# Reading substitutions in a minibinder for ClpS

The target is the bacterial ATP-dependent Clp protease adaptor protein ClpS.

Target sequence: MGIGFEVEVEKDVQTYIPAKVVVYNDDWHTFEEVIYQIMKAIKCDLETAQNLTWEIHTKGKAVVYEGDFEEALKVANILEEIDLSVEIIL

Starting binder sequence: SRRKRRRAKMYREIIIQLIELPRARPSAAVLRTIIALLRHVIELLEELLAEEDDDDDDDGFDYEETYRFIEETRAFIARALQ

Computed backbone of the complex, before any changes:
């Protein structure tokens, strides 16, 4: 009955393939570089980018975007512009 | 430079995930969507291959392997459309 109860993607909406964009921690970038690039990539406010950057640092990685595959691809490419370690997970 | 190699790896991994995404026979709509996405990522990989680079051999980018991967992916798409 509830959304997500079963294999709902095949039942309801078939035009979207959801994806996650993951950024991994590294020793090469400053916090400010990561914050700026996250804001650029996902068009979020400063507080959101700061929280994600802290999560990347403290947890080793963070999901910085979850949504449509095509948008995730654009986000990943922007993050890659400064050589961040990025993964797309379907 | 080394960015090209990293991007190619990312695109290849995405293609593999798209191919493996359906675990059972997908609906026609799902299949069409996956094929459209595969074609888009192939296009990105082809654009990456076409980028000018002064010292291709020095950055370790394997053009032949990448062309083969694209060909294999296109063969997969052709089989899926049967």
């Amino acid at each position: 009955m509830g959304i997500g109860f079963e294999v709902e993607v095949e039942k309801d909406v078939q035009t979207y393939i959801p994806a996650k964009v993951v950024v991994y921690n590294d020793d090469w970038h400053t916090f400010e570089e990561v914050i700026y690039q996250i804001m650029k990539a996902i068009k979020c406010d400063l507080e959101t980018a700061q929280n994600l950057t802290w999560e990347i640092h403290t947890k080793g990685k963070a999901v910085v975007y979850e949504g449509d595959f095509e948008e995730a691809l654009k986000v990943a490419n922007i993050l890659e512009e400064i050589d961040l370690s990025v993964e797309i997970i379907l | 430079s080394r960015r090209k190699r990293r991007r190619a790896k990312m695109y290849r991994e995405i293609i593999i995930q798209l191919i493996e995404l359906p675990r059972a026979r997908p609906s026609a709509a799902v299949l069409r969507t996956i094929i459209a996405l595969l074609r888009h990522v192939i296009e990105l990989l082809e654009e990456l291959l076409a980028e000018e680079d002064d010292d291709d051999d020095d950055d370790g980018f394997d053009y032949e392997e990448t062309y083969r991967f694209i060909e294999e992916t296109r063969a997969f798409i052709a089989r899926a459309l049967q």

Every structure and change in binding described here is computed, not measured.

## Candidate 1: R3→Y

Q: What happens when R3, in the binder's first helix, becomes tyrosine?

A: Predicted affinity falls sharply. R3 forms a salt bridge with target D83 and a hydrogen bond to the backbone of target E81, whereas tyrosine only rests against D83. Binder R7 also loses its hydrogen bond to the backbone of target N77. This acidic patch seems to favor a positive charge, and the starting design remains the running best.

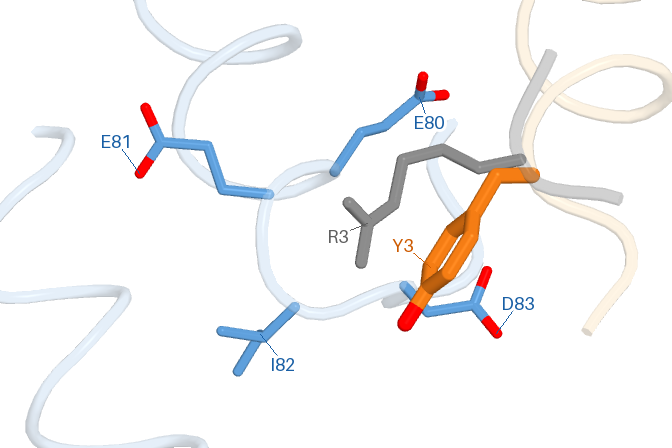
R3→Y, with the old side chain in gray, the new one in orange and target E80, E81, I82 and D83 in blue. Throughout, dashed lines are the polar contacts of just the one model drawn; only those that persist from model to model count as bonds in the text.

## Candidate 2: R6→S

Q: How does serine fare in place of binder R6, one turn along the helix?

A: The candidate ranks lower. R6 lies against target E80 and D83 and forms salt bridges with both. Serine, short and neutral, keeps no lasting contact, which probably explains the drop.

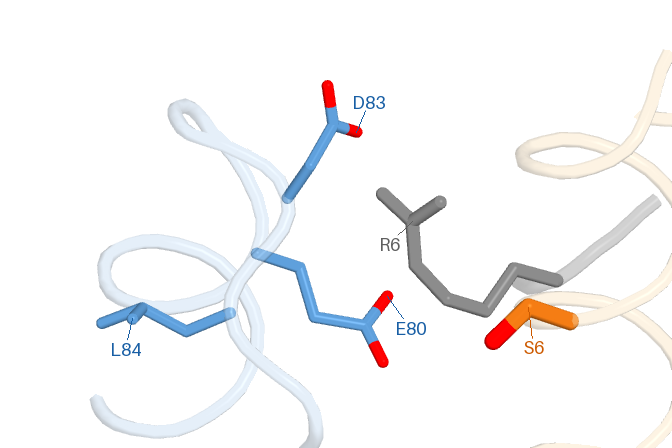
R6→S beside target E80, D83 and L84.

## Candidate 3: L18→M

Q: What does methionine do at binder L18, later in the first helix?

A: It is predicted to destabilize the complex greatly. Both side chains touch target F69 and L90, so the local contacts do not explain the loss. Elsewhere, binder R7 and Y11 lose their hydrogen bonds to target N77, and binder M10 trades target E80 for I88. Leucine's branched shape may help seat the whole helix.

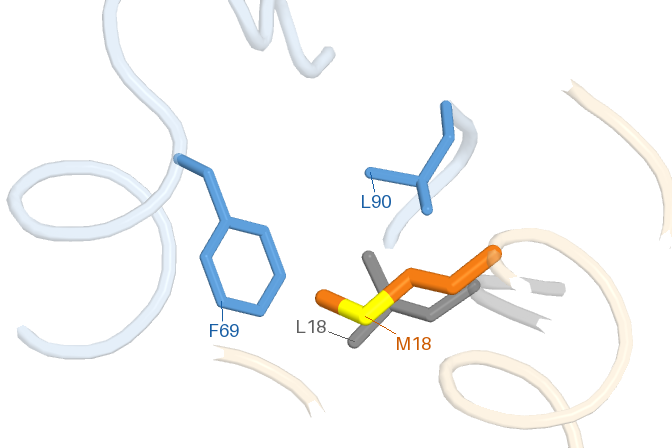
L18→M with target F69 and L90.

## Candidate 4: Y11→A

Q: What follows from placing alanine at Y11, midway along the binder's first helix?

A: A much weaker binder is expected. Y11 hydrogen-bonds to target N77, which alanine's methyl group cannot do. The candidate has no reliably predicted placement on the target, so its new contacts cannot be read.

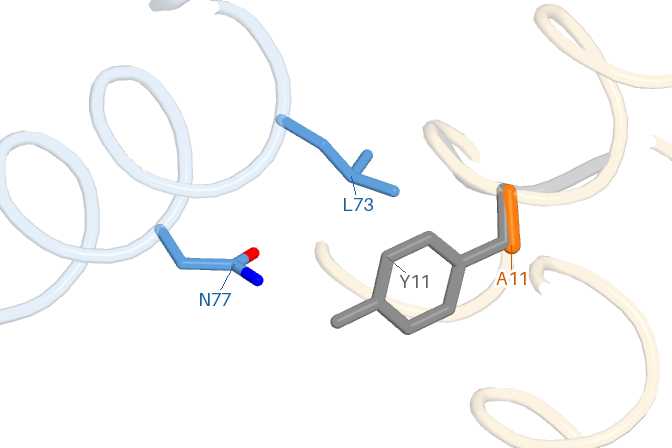
Y11→A, laid onto the earlier design's pose, with target L73 and N77.

## Candidate 5: R3→K

Q: How does lysine compare with arginine at binder position 3?

A: Predicted affinity is essentially unchanged. Lysine preserves the salt bridge with target D83 and the hydrogen bond to the backbone of target E81. Set beside the tyrosine result, this suggests that a long, positive side chain is what matters. The running best keeps R3.

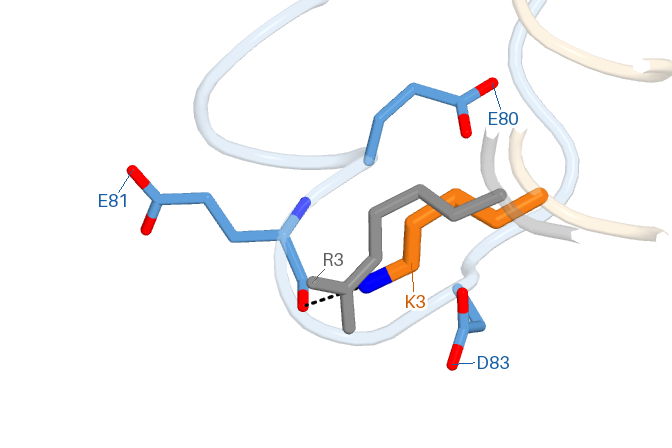
R3→K near target E80, E81 and D83.

## Candidate 6: Y11→L

Q: Where does a candidate with leucine at binder Y11 rank?

A: It ranks far lower. Leucine cannot reproduce the hydrogen bond to target N77 and finds no stable partner. Binder R6 also loses its salt bridge with target E80, and binder R7 its bond to the N77 backbone. Hydrophobic bulk alone appears insufficient here.

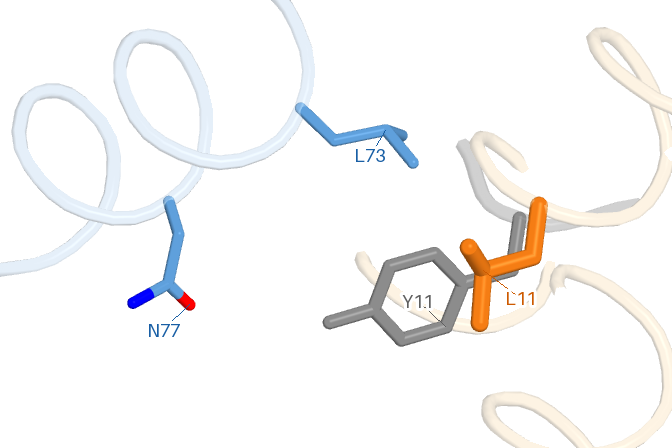
Y11→L with target L73 and N77.

## Candidate 7: V30→R

Q: What is the effect of arginine at V30, in the binder's second helix?

A: The predicted effect is positive, and this candidate becomes the running best. Valine has no persistent contact with the target, while arginine just grazes target I17. So light a touch does not readily explain the gain, though added positive charge may suit this acidic target.

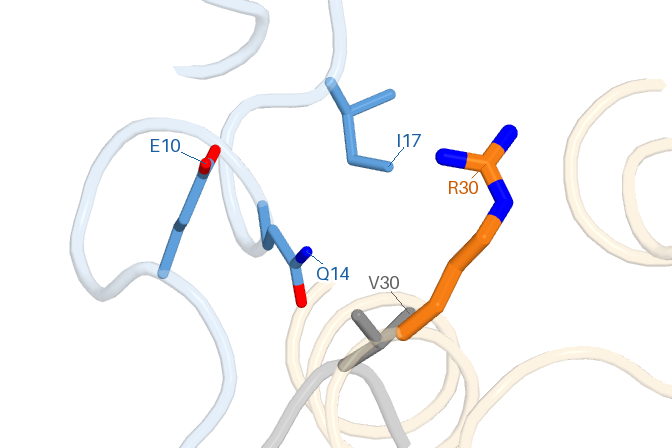
V30→R with target E10, Q14 and I17.

## Candidate 8: L18→K

Q: With R30 carried forward, what happens when binder L18 becomes lysine?

A: Predicted affinity falls steeply. Leucine sits against the nonpolar target residues F69 and L90, where burying a charge would probably be costly. That remains an inference, because the candidate's position on the target is uncertain.

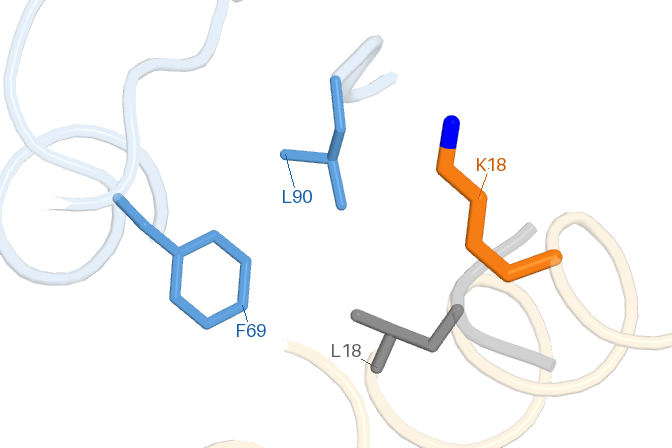
L18→K beside target F69 and L90.

## Candidate 9: Y11→W

Q: How does the complex respond to tryptophan at binder Y11?

A: The predicted effect is strongly negative. Tryptophan leans on target L73 and gives up the hydrogen bond to target N77. Binder R6 no longer nestles against target E80, binder R7 loses the N77 backbone, and binder L18 leaves target F69. A new hydrogen bond from binder T33 to the backbone of target Q14 does not compensate. Taken with alanine and leucine, this suggests that tyrosine's particular reach and hydrogen bonding matter.

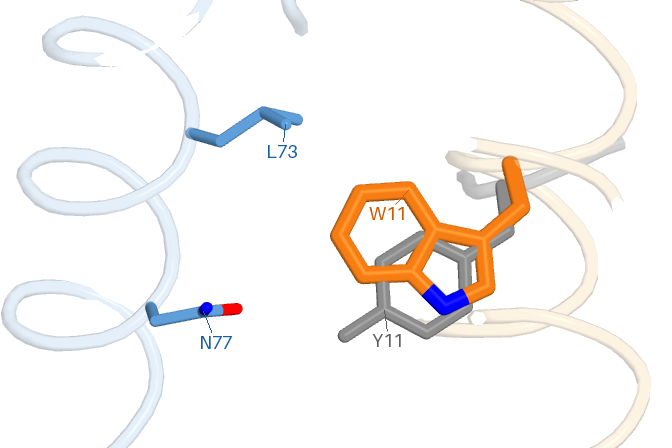
Y11→W alongside target L73 and N77.

## Candidate 10: R6→M

Q: What comes of exchanging binder R6 for methionine?

A: The candidate is expected to be a weaker binder. Methionine gives up the salt bridges with target E80 and D83 and makes no consistent contact, although binder R7 now pairs with E80. Since short serine and long methionine both rank lower, charge is the likely missing ingredient.

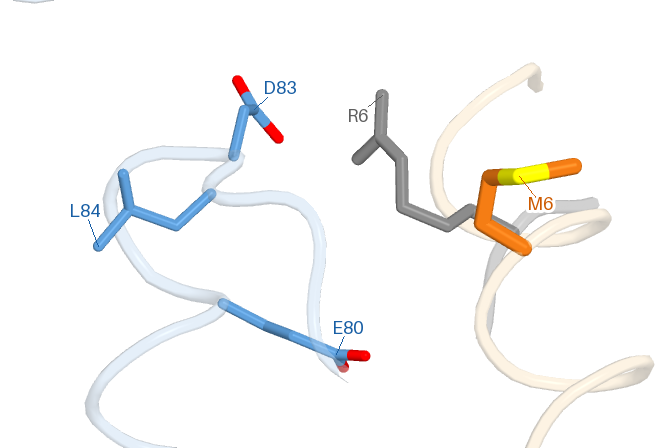
R6→M with target E80, D83 and L84.

## Candidate 11: L37→H

Q: How does histidine fare at L37, in the binder's second helix?

A: It is predicted to stabilize the complex, and H37 joins R30 in the running best. Histidine retains leucine's contacts with target I17, F69 and E70 and adds a hydrogen bond to E70. Binder M10 also gains contact with target V86. A ring with polar nitrogens plausibly suits this boundary between nonpolar and acidic surface.

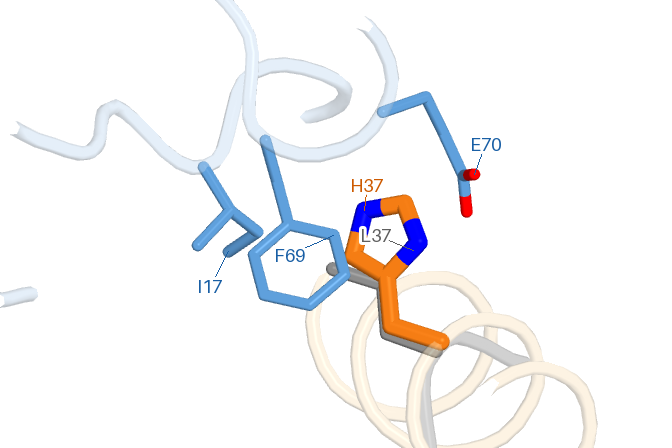
L37→H among target I17, F69 and E70.

## Candidate 12: M10→L

Q: What does leucine do at M10, in the binder's first helix?

A: The candidate ranks about level with the running best, so M10 stays. Methionine touches target A76, E80 and V86, while leucine touches target E80 and E87. The site seems to accommodate either hydrophobic shape.

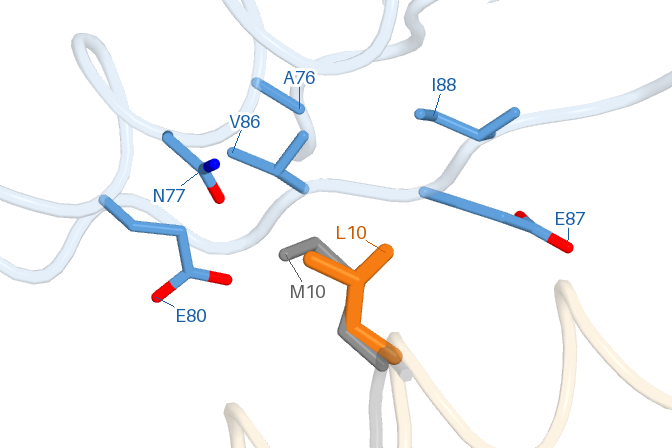
M10→L with target A76, N77, E80, V86, E87 and I88.

## Candidate 13: K9→L

Q: What if the neighboring binder residue, K9, becomes leucine?

A: The predicted effect is neutral, and the substitution is not kept. Neither side chain engages the target consistently. A hydrogen bond appears between binder S27 and the backbone of target D12, without evident benefit.

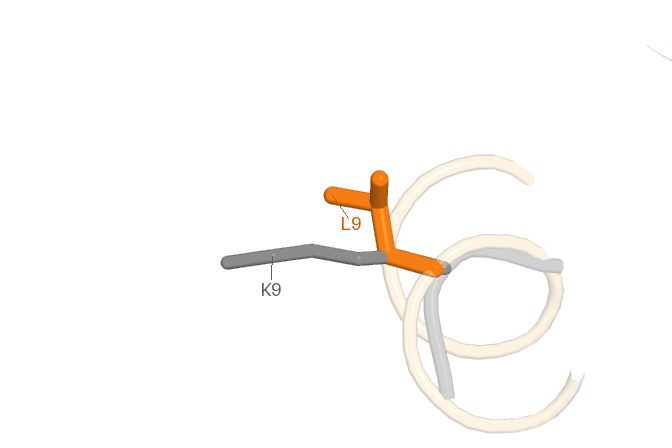
K9→L, with no target residue close enough to draw.

## Candidate 14: D59→E

Q: How does glutamate compare with D59, in a binder loop?

A: Predicted affinity holds steady, and D59 remains. The substitution preserves the negative charge, and neither residue has a lasting target contact, so there is probably little for the interface to register.

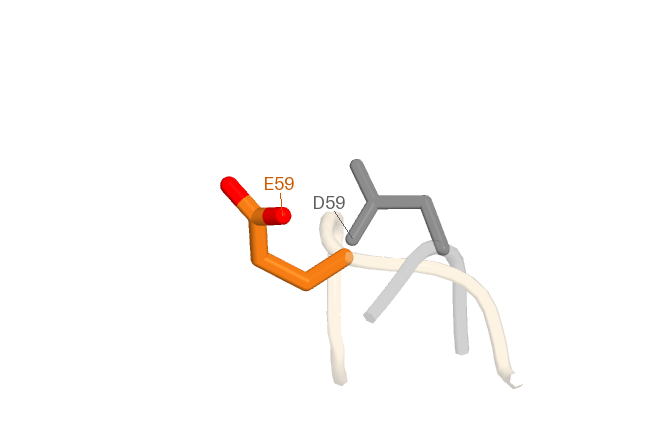
D59→E, with no target residue within drawing range.

## Candidate 15: I16→R

Q: What is the effect of arginine at I16, in the binder's first helix?

A: Binding is expected to be about as strong as before, and I16 is retained. Neither isoleucine nor arginine settles against the target. Extra positive charge apparently does not help at every position.

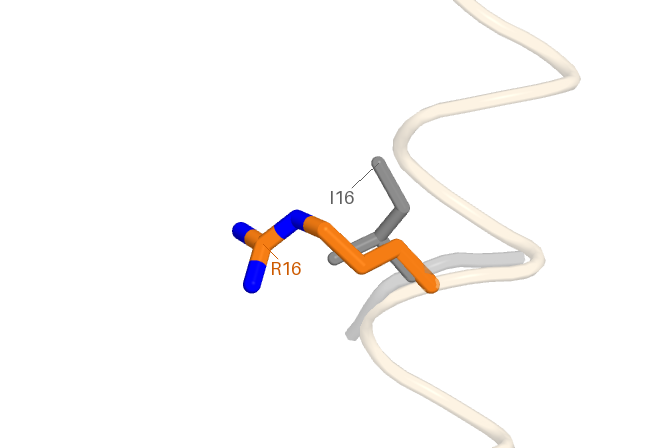
I16→R, with no target residue near enough to show.

## Candidate 16: L18→P

Q: Where does a candidate with proline at binder L18 rank?

A: It ranks far lower, leaving the running best unchanged. No dependable arrangement of the complex emerges. Proline lacks the backbone NH that a helix uses for hydrogen bonding, so it may distort the first helix as well as remove leucine's fit against target F69 and L90.

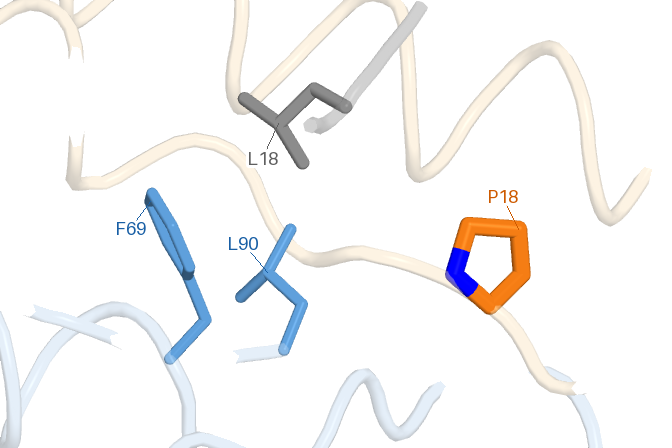
L18→P, laid onto the earlier design's pose, with target F69 and L90.

## The design with V30→R and L37→H

The overall best carries V30→R and L37→H. It ranks far higher than the starting design, and its interface is predicted with confidence.

Final binder sequence: SRRKRRRAKMYREIIIQLIELPRARPSAARLRTIIAHLRHVIELLEELLAEEDDDDDDDGFDYEETYRFIEETRAFIARALQ

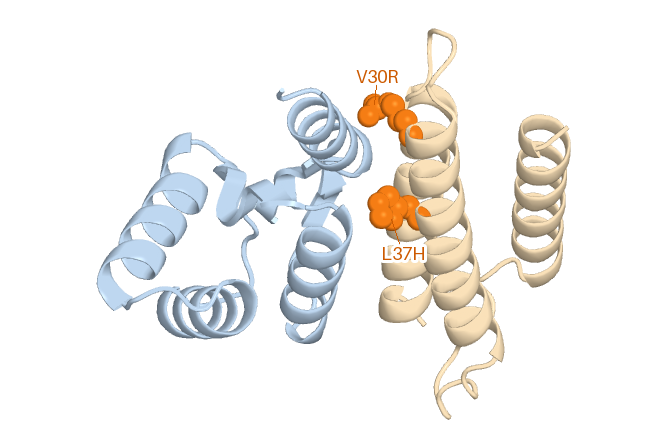
The whole final complex, with the target in pale blue, the binder in pale orange and the side chains from V30→R and L37→H as orange spheres.

## What ClpS wants from a binder

Near the start of the binder's first helix, the predictions favor long, positive side chains facing target E80 and D83: arginine or lysine at position 3, and arginine at 6. Further along, they favor tyrosine at 11, which joins binder R7 in hydrogen bonding to target N77, and leucine at 18 against target F69 and L90. Binder position 10 accepts methionine or leucine.

On the second helix, they favor histidine at 37, which combines close contact with a hydrogen bond to target E70, and arginine at 30, for less clear reasons.

Other binder residues contribute to the modelled interface but are untested. Nonpolar I14, L21, V41 and L44 cover a target surface formed by I17, F69, L73, I88 and L90. Binder Q17 hydrogen-bonds to the target backbone at I88 and L90, and binder H40 to target E70.

The substitutions tried at binder positions 9, 16 and 59 make little predicted difference. What the predictions disfavor is removing the charge at 3 or 6, giving up the tyrosine at 11, or replacing the leucine at 18, even with a residue as similar as methionine.